Engineer: The target is cytochrome b-c1 complex subunit 7: MQLREAAHRSLLSAALRRREMLASLWNRASTAYRAKVGRELSNHGLLYEDCLIETEEVKLALKRLPPDVLNAREQRLKRAMVLSSQIKTLPPEVAEKLDPFESYLGPYLEQVKKEKEELLLTK

The starting binder is a nanobody, numbered sequentially along its chain: QVQLVESGGGLVQAGGSLRLSCAASGSISSAIIMGWYRQAPGKQRELVAAIMINGYILYADSVKGRFTLSRDNAKNTVYLQMNSLKPEDTAVYYCNVLLLGNYWGQGTQVTVSS

A model of the two together, with the target as the first chain:
Amino acid sequence: MQLREAAHRSLLSAALRRREMLASLWNRASTAYRAKVGRELSNHGLLYEDCLIETEEVKLALKRLPPDVLNAREQRLKRAMVLSSQIKTLPPEVAEKLDPFESYLGPYLEQVKKEKEELLLTK
Amino acid sequence: QVQLVESGGGLVQAGGSLRLSCAASGSISSAIIMGWYRQAPGKQRELVAAIMINGYILYADSVKGRFTLSRDNAKNTVYLQMNSLKPEDTAVYYCNVLLLGNYWGQGTQVTVSS
């Protein structure tokens, strides 16, 4: 029993280390991609969540935003379009202050998804 | 490495119509912004119409009601339907695509004769 358990733990440990190595490689590739996307978003004054495809769930979440948050989003979209049309980017000192992955929509999107799941359970 | 394939320009009489298309290929991600800009002789390049990945569309005031921008997300393709064309619309029209870089097409001539 102890030898089989020790061998089982050894196999599980080796498998876990392999999975951790693969996850680490995946995370580094994702981090590089995220950094590249983040720089492009920041150069245009955009947040990642500004650019989500407007599915039904995203549309519902947008309707729940406080008016000032929604207006700020609209101003960011307009600024990005103007900058792009002028073949310009934000000054570096302005761009570096932006956190392009700051979430303002995520909580509302989670709320909408939860409500949709609950509705399906009452069918 | 993104390649832009533009089509649809040409010569048309005033009041006529043209449809421009621009396909972005060689990318594994959807474009954040796709659109059309134009430049007439002696003038600066200006926005005609652009669409964001989220569906938000911006038109230049001079083309509202006459031009319609649409996109096919599956093909990374944007279309510009130009109706009720005027001589003032004569310009080189450039496709522009923002992905993980900013890409411009070679331009296509649109000439509207009176």

Analyst: All structures and outcomes here are computed predictions, so real binding may differ.

Engineer: True or false: the binder's M52A mutant is predicted to outperform the starting design.

Analyst: False, it is expected to underperform. Met52 in CDR2 rests against the target's Leu46, Leu77 and Met81. Alanine probably leaves that hydrophobic patch uncovered, and no reliable pose emerges.

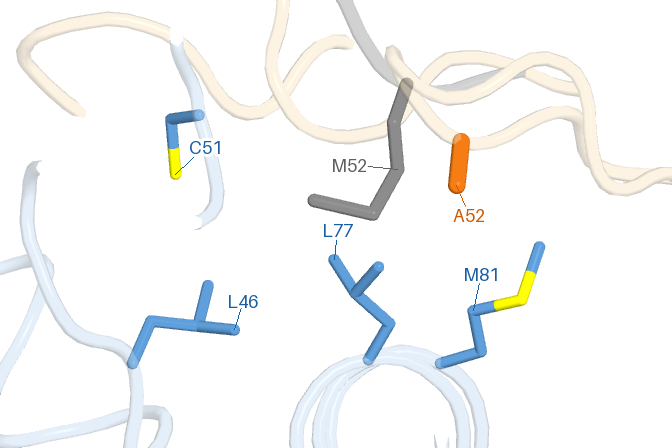
M52A beside the target's Leu46, Cys51, Leu77 and Met81, with the old side chain gray, the new one orange and target residues blue. Throughout, dashed lines are the polar contacts of just the one model drawn; the description keeps to bonds found in a majority of the models.

Engineer: Any predicted benefit from I33E, I53R and L99G together?

Analyst: None, they're a liability. Ile33 in CDR1 contacts the target's Met81, the binder's Ile53 meets the target's Cys51 and Ile53, and Leu99 in CDR3 grazes the target's Glu40. The mutant's placement is uncertain, and no single replacement can be blamed.

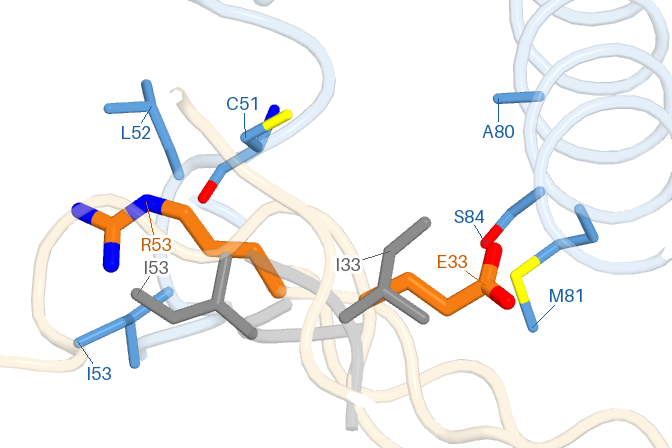
I53R and I33E laid onto the earlier pose, near the target's Cys51, Ile53 and Met81.

Engineer: Could S29I, Y56L and G101A give a tighter modelled hold?

Analyst: No, a looser one. Ser29 has no steady partner and Gly101 only brushes the target's Glu40, while Tyr56 lies against the target's Leu77. Losing that ring may matter, but the mutant has no dependable pose to examine.

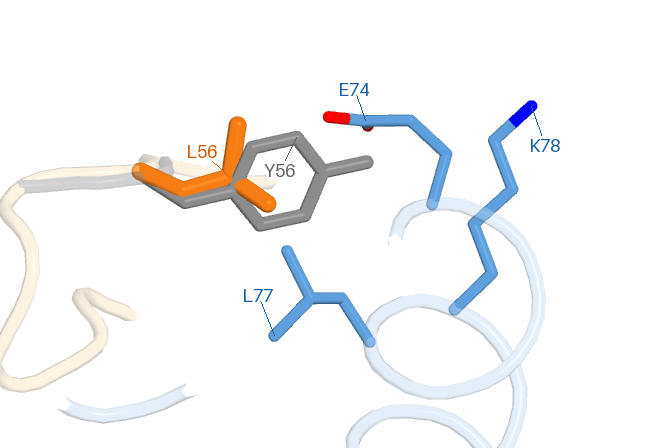
Y56L laid onto the earlier pose, near the target's Glu74, Leu77 and Lys78.

Engineer: Does I33E alone enhance predicted binding?

Analyst: No, it reduces it sharply, leaving no credible pose. A carboxylate replaces the hydrocarbon touching the target's Met81, and burying an unpaired charge there is probably costly.

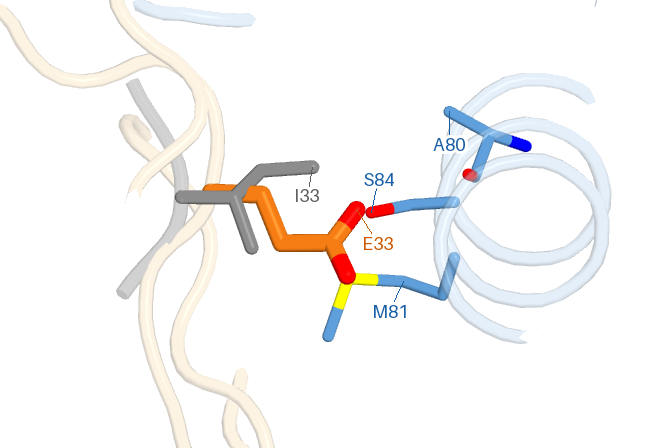
I33E laid onto the earlier pose, near the target's Ala80, Met81 and Ser84.

Engineer: Is N54S expected to be a poorer binder than the incumbent, our best design so far?

Analyst: Yes, a poorer one. Asn54 in CDR2 hydrogen-bonds to the backbone of the target's Asp50 and touches its Glu54. Serine may be too short to do the same, though its position is unresolved.

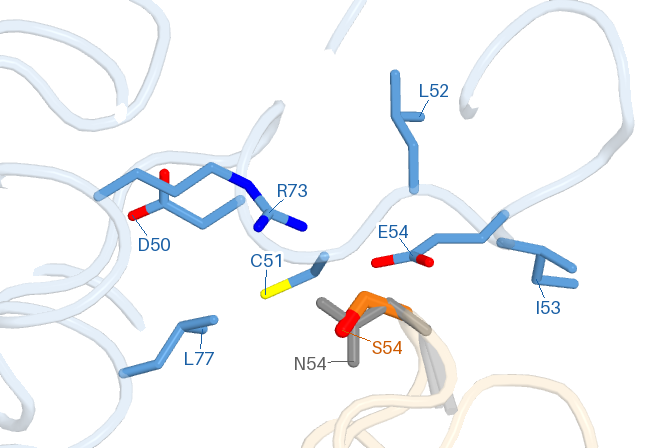
N54S near the target's Asp50, Cys51 and Glu54.

Engineer: Sort I33L with I53T and L100R by prediction: stronger binder, weaker binder or no change.

Analyst: Much weaker, with no trustworthy pose. Both isoleucines make nonpolar contacts, and Leu100 in CDR3 leans on the target's Tyr33, Lys36 and Val37. Arginine could clash in charge with that lysine, but the three effects are inseparable.

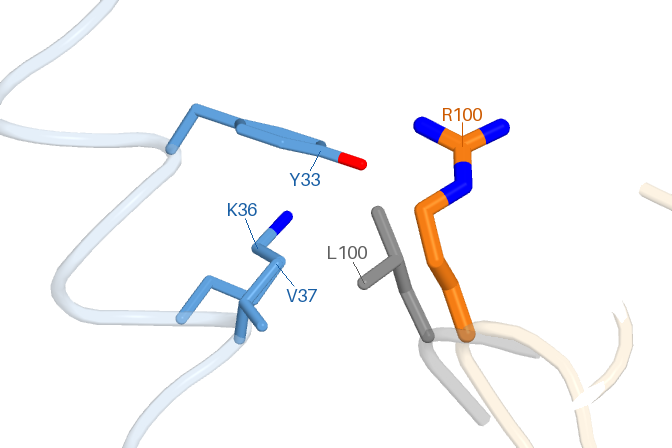
L100R near the target's Tyr33, Lys36 and Val37.

Engineer: True or false: I32E would outperform the incumbent in predicted binding.

Analyst: False, it would fall far short, with no settled pose. Ile32 in CDR1 only skims the target's Leu41, Leu46 and Cys51, but such greasy surroundings probably tolerate a charge badly.

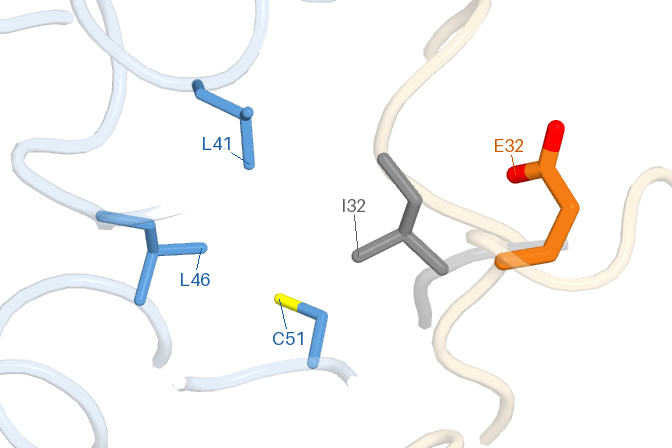
I32E near the target's Leu41, Leu46 and Cys51.

Engineer: Any computed benefit from I33F, Y56D and L98M?

Analyst: None, they're a heavy liability. These positions contact the target's Met81, Leu77 and His44, respectively. Extra bulk at 33 or charge at 56 could be responsible, but without a convincing pose the cause stays open.

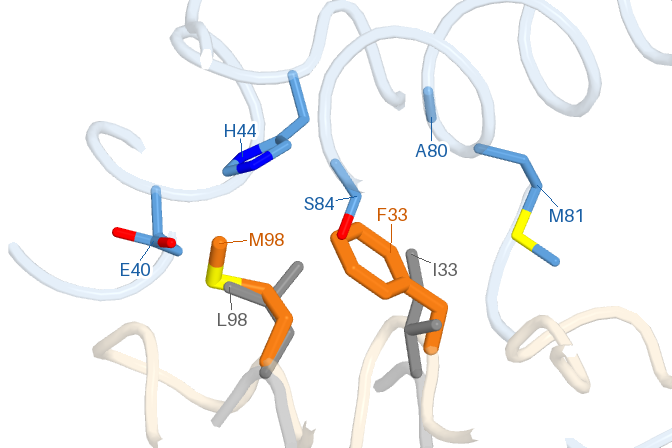
I33F and L98M laid onto the earlier pose, near the target's Glu40, His44 and Met81.

Engineer: Could I53R, L99G and L100Y tighten the predicted hold?

Analyst: Yes, greatly, and this mutant becomes the incumbent. Arg53 keeps the target's Cys51 and Ile53 as partners, Tyr100 keeps its Tyr33, Lys36 and Val37, and Gly99 makes only glancing contacts. The binder's framework Tyr37 trades the target's Ser85 for Ile87.

Such similar contacts don't explain the gain. Glycine may let the loop seat the larger ring, though no replacement is isolated. I53R and L99G fared badly earlier alongside I33E, which is harmful by itself.

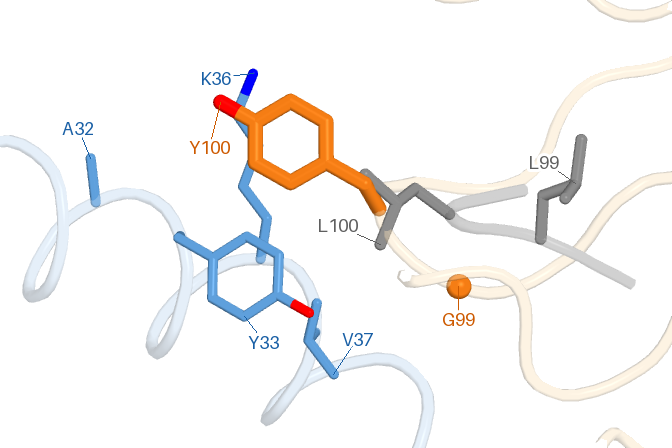
L100Y and L99G near the target's Tyr33, Lys36 and Val37.

Engineer: Do I32A, G99N and G101W enhance modelled binding?

Analyst: No, they reduce it greatly. Ile32 now sits against the target's Leu41 and Cys51, whereas alanine makes only faint contacts, as does Asn99. Trp101 reaches the target's Tyr33, Lys36 and Val37, and the binder's Asn54 gains a hydrogen bond to the target's Glu74. Those additions apparently cannot offset lost packing or a loop stripped of two flexible glycines.

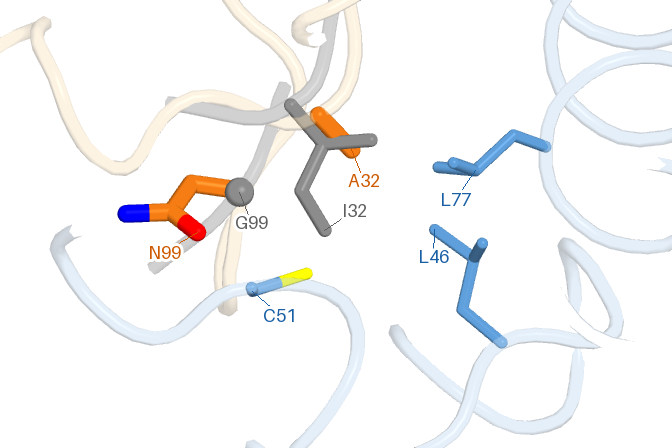
I32A and G99N near the target's Leu46, Cys51 and Leu77, with the old binder laid onto the new pose.

Engineer: Is I33E, made on this incumbent, a poorer predicted binder?

Analyst: Yes, far poorer. Ile33 here only brushes the target's Met81 and Ser84, yet glutamate again leaves no reliable pose. That suggests the charge costs more than the lost contact.

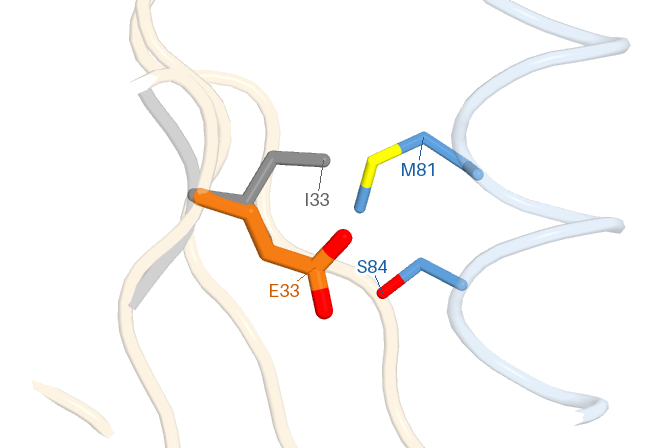
I33E laid onto the incumbent's pose, near the target's Met81 and Ser84.

Engineer: Which predicted bin takes I57V: stronger, weaker or no change?

Analyst: Weaker. Both side chains at this CDR2 position just graze the target's Met81, so the contacts don't explain the loss.

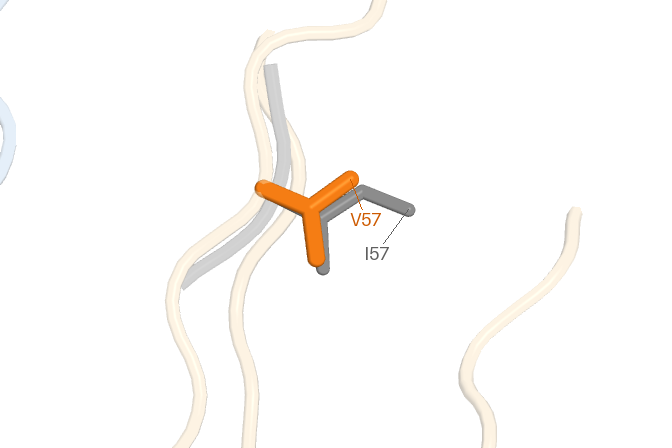
I57V, with no target residue close enough to be drawn.

Engineer: True or false: L98N is expected to outperform the incumbent.

Analyst: False, it underperforms badly in the prediction. Leu98 in CDR3 nestles against the target's Glu40 and His44. Asparagine hydrogen-bonds to that histidine but gives up the packing, and the binder's Tyr100 loses the target's Val37. Leucine's nonpolar fit seems worth more than the bond.

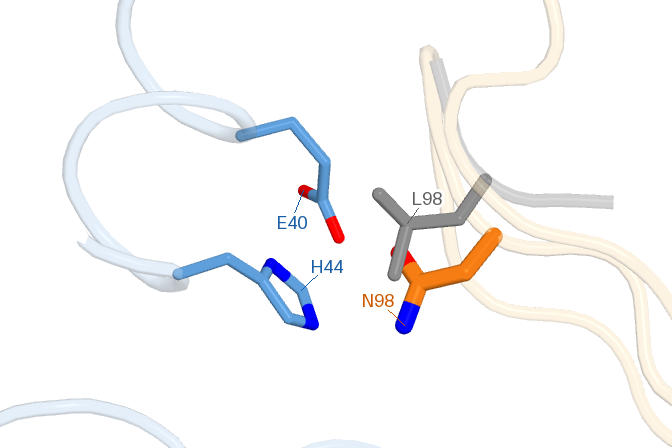
L98N beside the target's Glu40 and His44.

Engineer: Any predicted benefit from M52L, Y56D and L98Y?

Analyst: None, they're a major liability. Leu52 keeps the target's Leu77 and Met81 but loses its Leu46 and Cys51, and Asp56 gives up tyrosine's contact with Leu77. Tyr98 hydrogen-bonds to the target's His44 and Glu40 backbone, without rescuing the combination. Charge beside the hydrophobic patch is a plausible but unisolated cause.

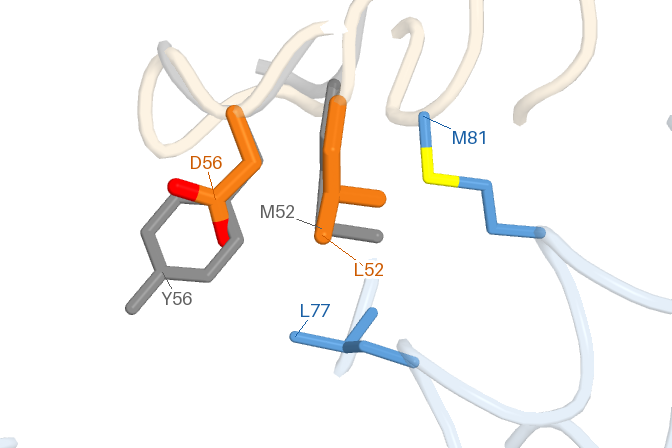
M52L and Y56D near the target's Leu77 and Met81, with the old binder laid onto the new pose.

Engineer: Could M52A give this incumbent a tighter modelled hold?

Analyst: Yes, a tighter hold, and it is carried forward. Methionine touches the target's Leu46, Cys51, Leu77 and Met81, while alanine scarcely reaches Met81, which the binder's Leu58 also loses. But the binder's Ile33 gains the target's Ser84, and Tyr100 gains its Leu41.

The same replacement hurts the starting design. Perhaps, with Arg53, Gly99 and Tyr100 present, removing bulk lets the loops settle differently.

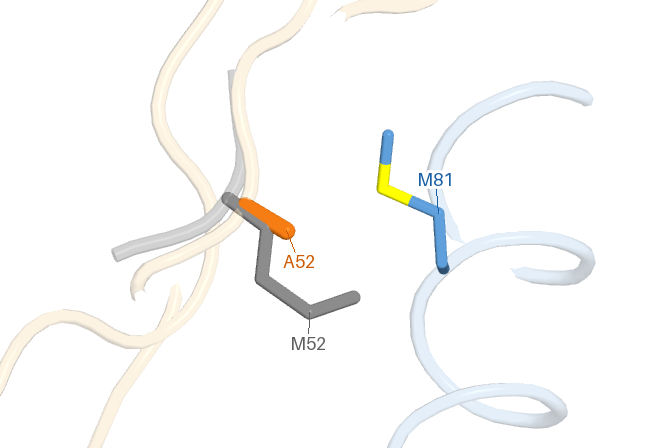
M52A near the target's Met81, with the old binder laid onto the new pose.

Engineer: Do S29E, Y100F and N102Y enhance computed binding?

Analyst: No, they reduce it. Tyr100 now lies against the target's Val37, Leu41, Tyr48 and Cys51, and hydrogen-bonds to the backbone of its Tyr48, Cys51 and Leu52. Phenylalanine, lacking the hydroxyl, loses those bonds along with Val37 and Leu41. Glu29 retains the target's Ile53, and Tyr102 adds its Glu40 to an existing His44 contact. The lost bonds may be responsible, but three positions change.

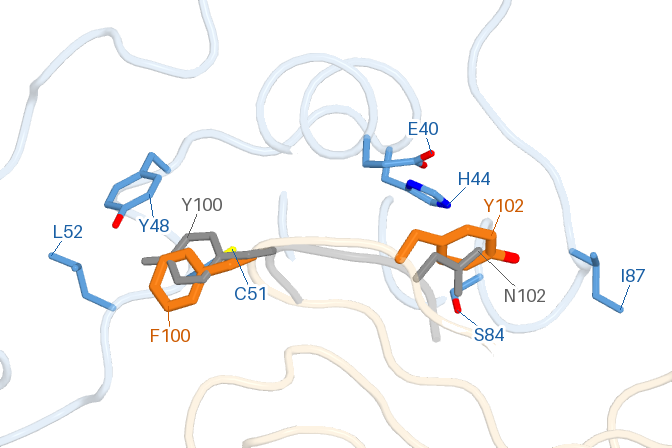
Y100F and N102Y near the target's Glu40, His44, Tyr48, Cys51 and Leu52.

Engineer: Is Y100W a poorer predicted binder than the incumbent?

Analyst: No, a roughly equivalent one, so the incumbent stays. Tryptophan keeps tyrosine's packing partners and the bond to the target's Tyr48 backbone. The binder's Tyr100 and Arg53 bonds to the target's Cys51 and Leu52 go, while its Ser30 gains a backbone bond to Cys51. These exchanges seem to balance.

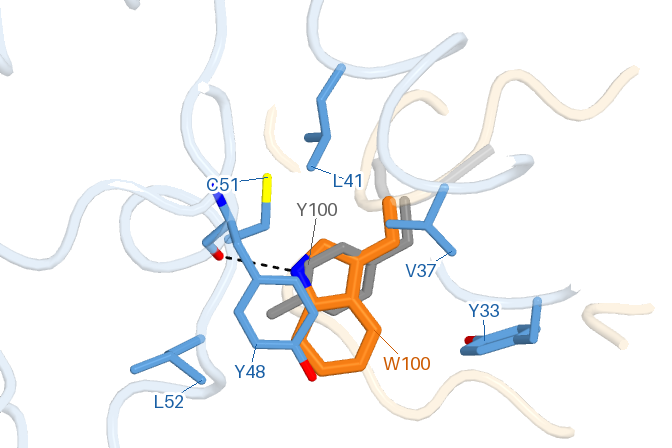
Y100W near the target's Val37, Leu41, Tyr48 and Cys51.

Engineer: Which design is best overall?

Analyst: The one carrying M52A, I53R, L99G and L100Y, predicted to bind far better than the start, with a confidently modelled interface: QVQLVESGGGLVQAGGSLRLSCAASGSISSAIIMGWYRQAPGKQRELVAAIARNGYILYADSVKGRFTLSRDNAKNTVYLQMNSLKPEDTAVYYCNVLGYGNYWGQGTQVTVSS

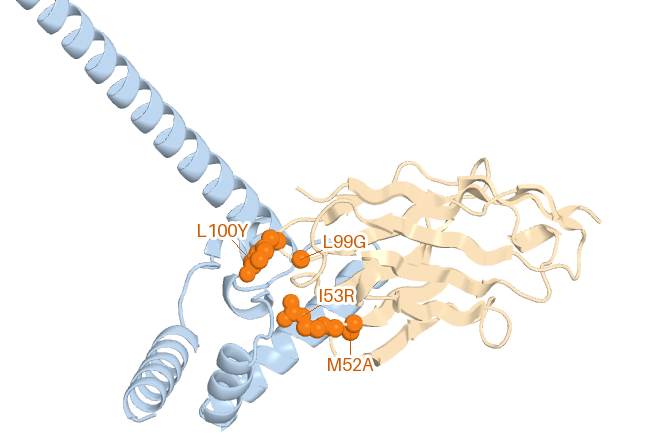
The final complex, with the target pale blue, the binder pale orange and side chains that differ from the start as orange spheres.

Engineer: What does this target want from a binder?

Analyst: The predictions favor nonpolar side chains at binder positions 32 and 33, covering the target's Cys51, Leu77, Ala80 and Met81, and leucine at 98 against its His44. At 100 they favor an aromatic hydrogen-bond donor, tyrosine or tryptophan, reaching the target's Tyr48 backbone.

The binder's Arg53 bonds to the target's backbone and forms a salt bridge with its Glu54, despite the like-charged Arg73 nearby. Tyr56 covers the target's Met81, while framework Tyr37, Arg45, Leu47 and Trp104 engage its Ser84, Ser85 and Ile87.

Alanine at 52 is favored only in the design already carrying Arg53, Gly99 and Tyr100. The predictions argue against glutamate at 32 or 33, asparagine at 98, and shortening Asn54 or Ile57. They also caution against trading hydrophobic packing for an extra hydrogen bond.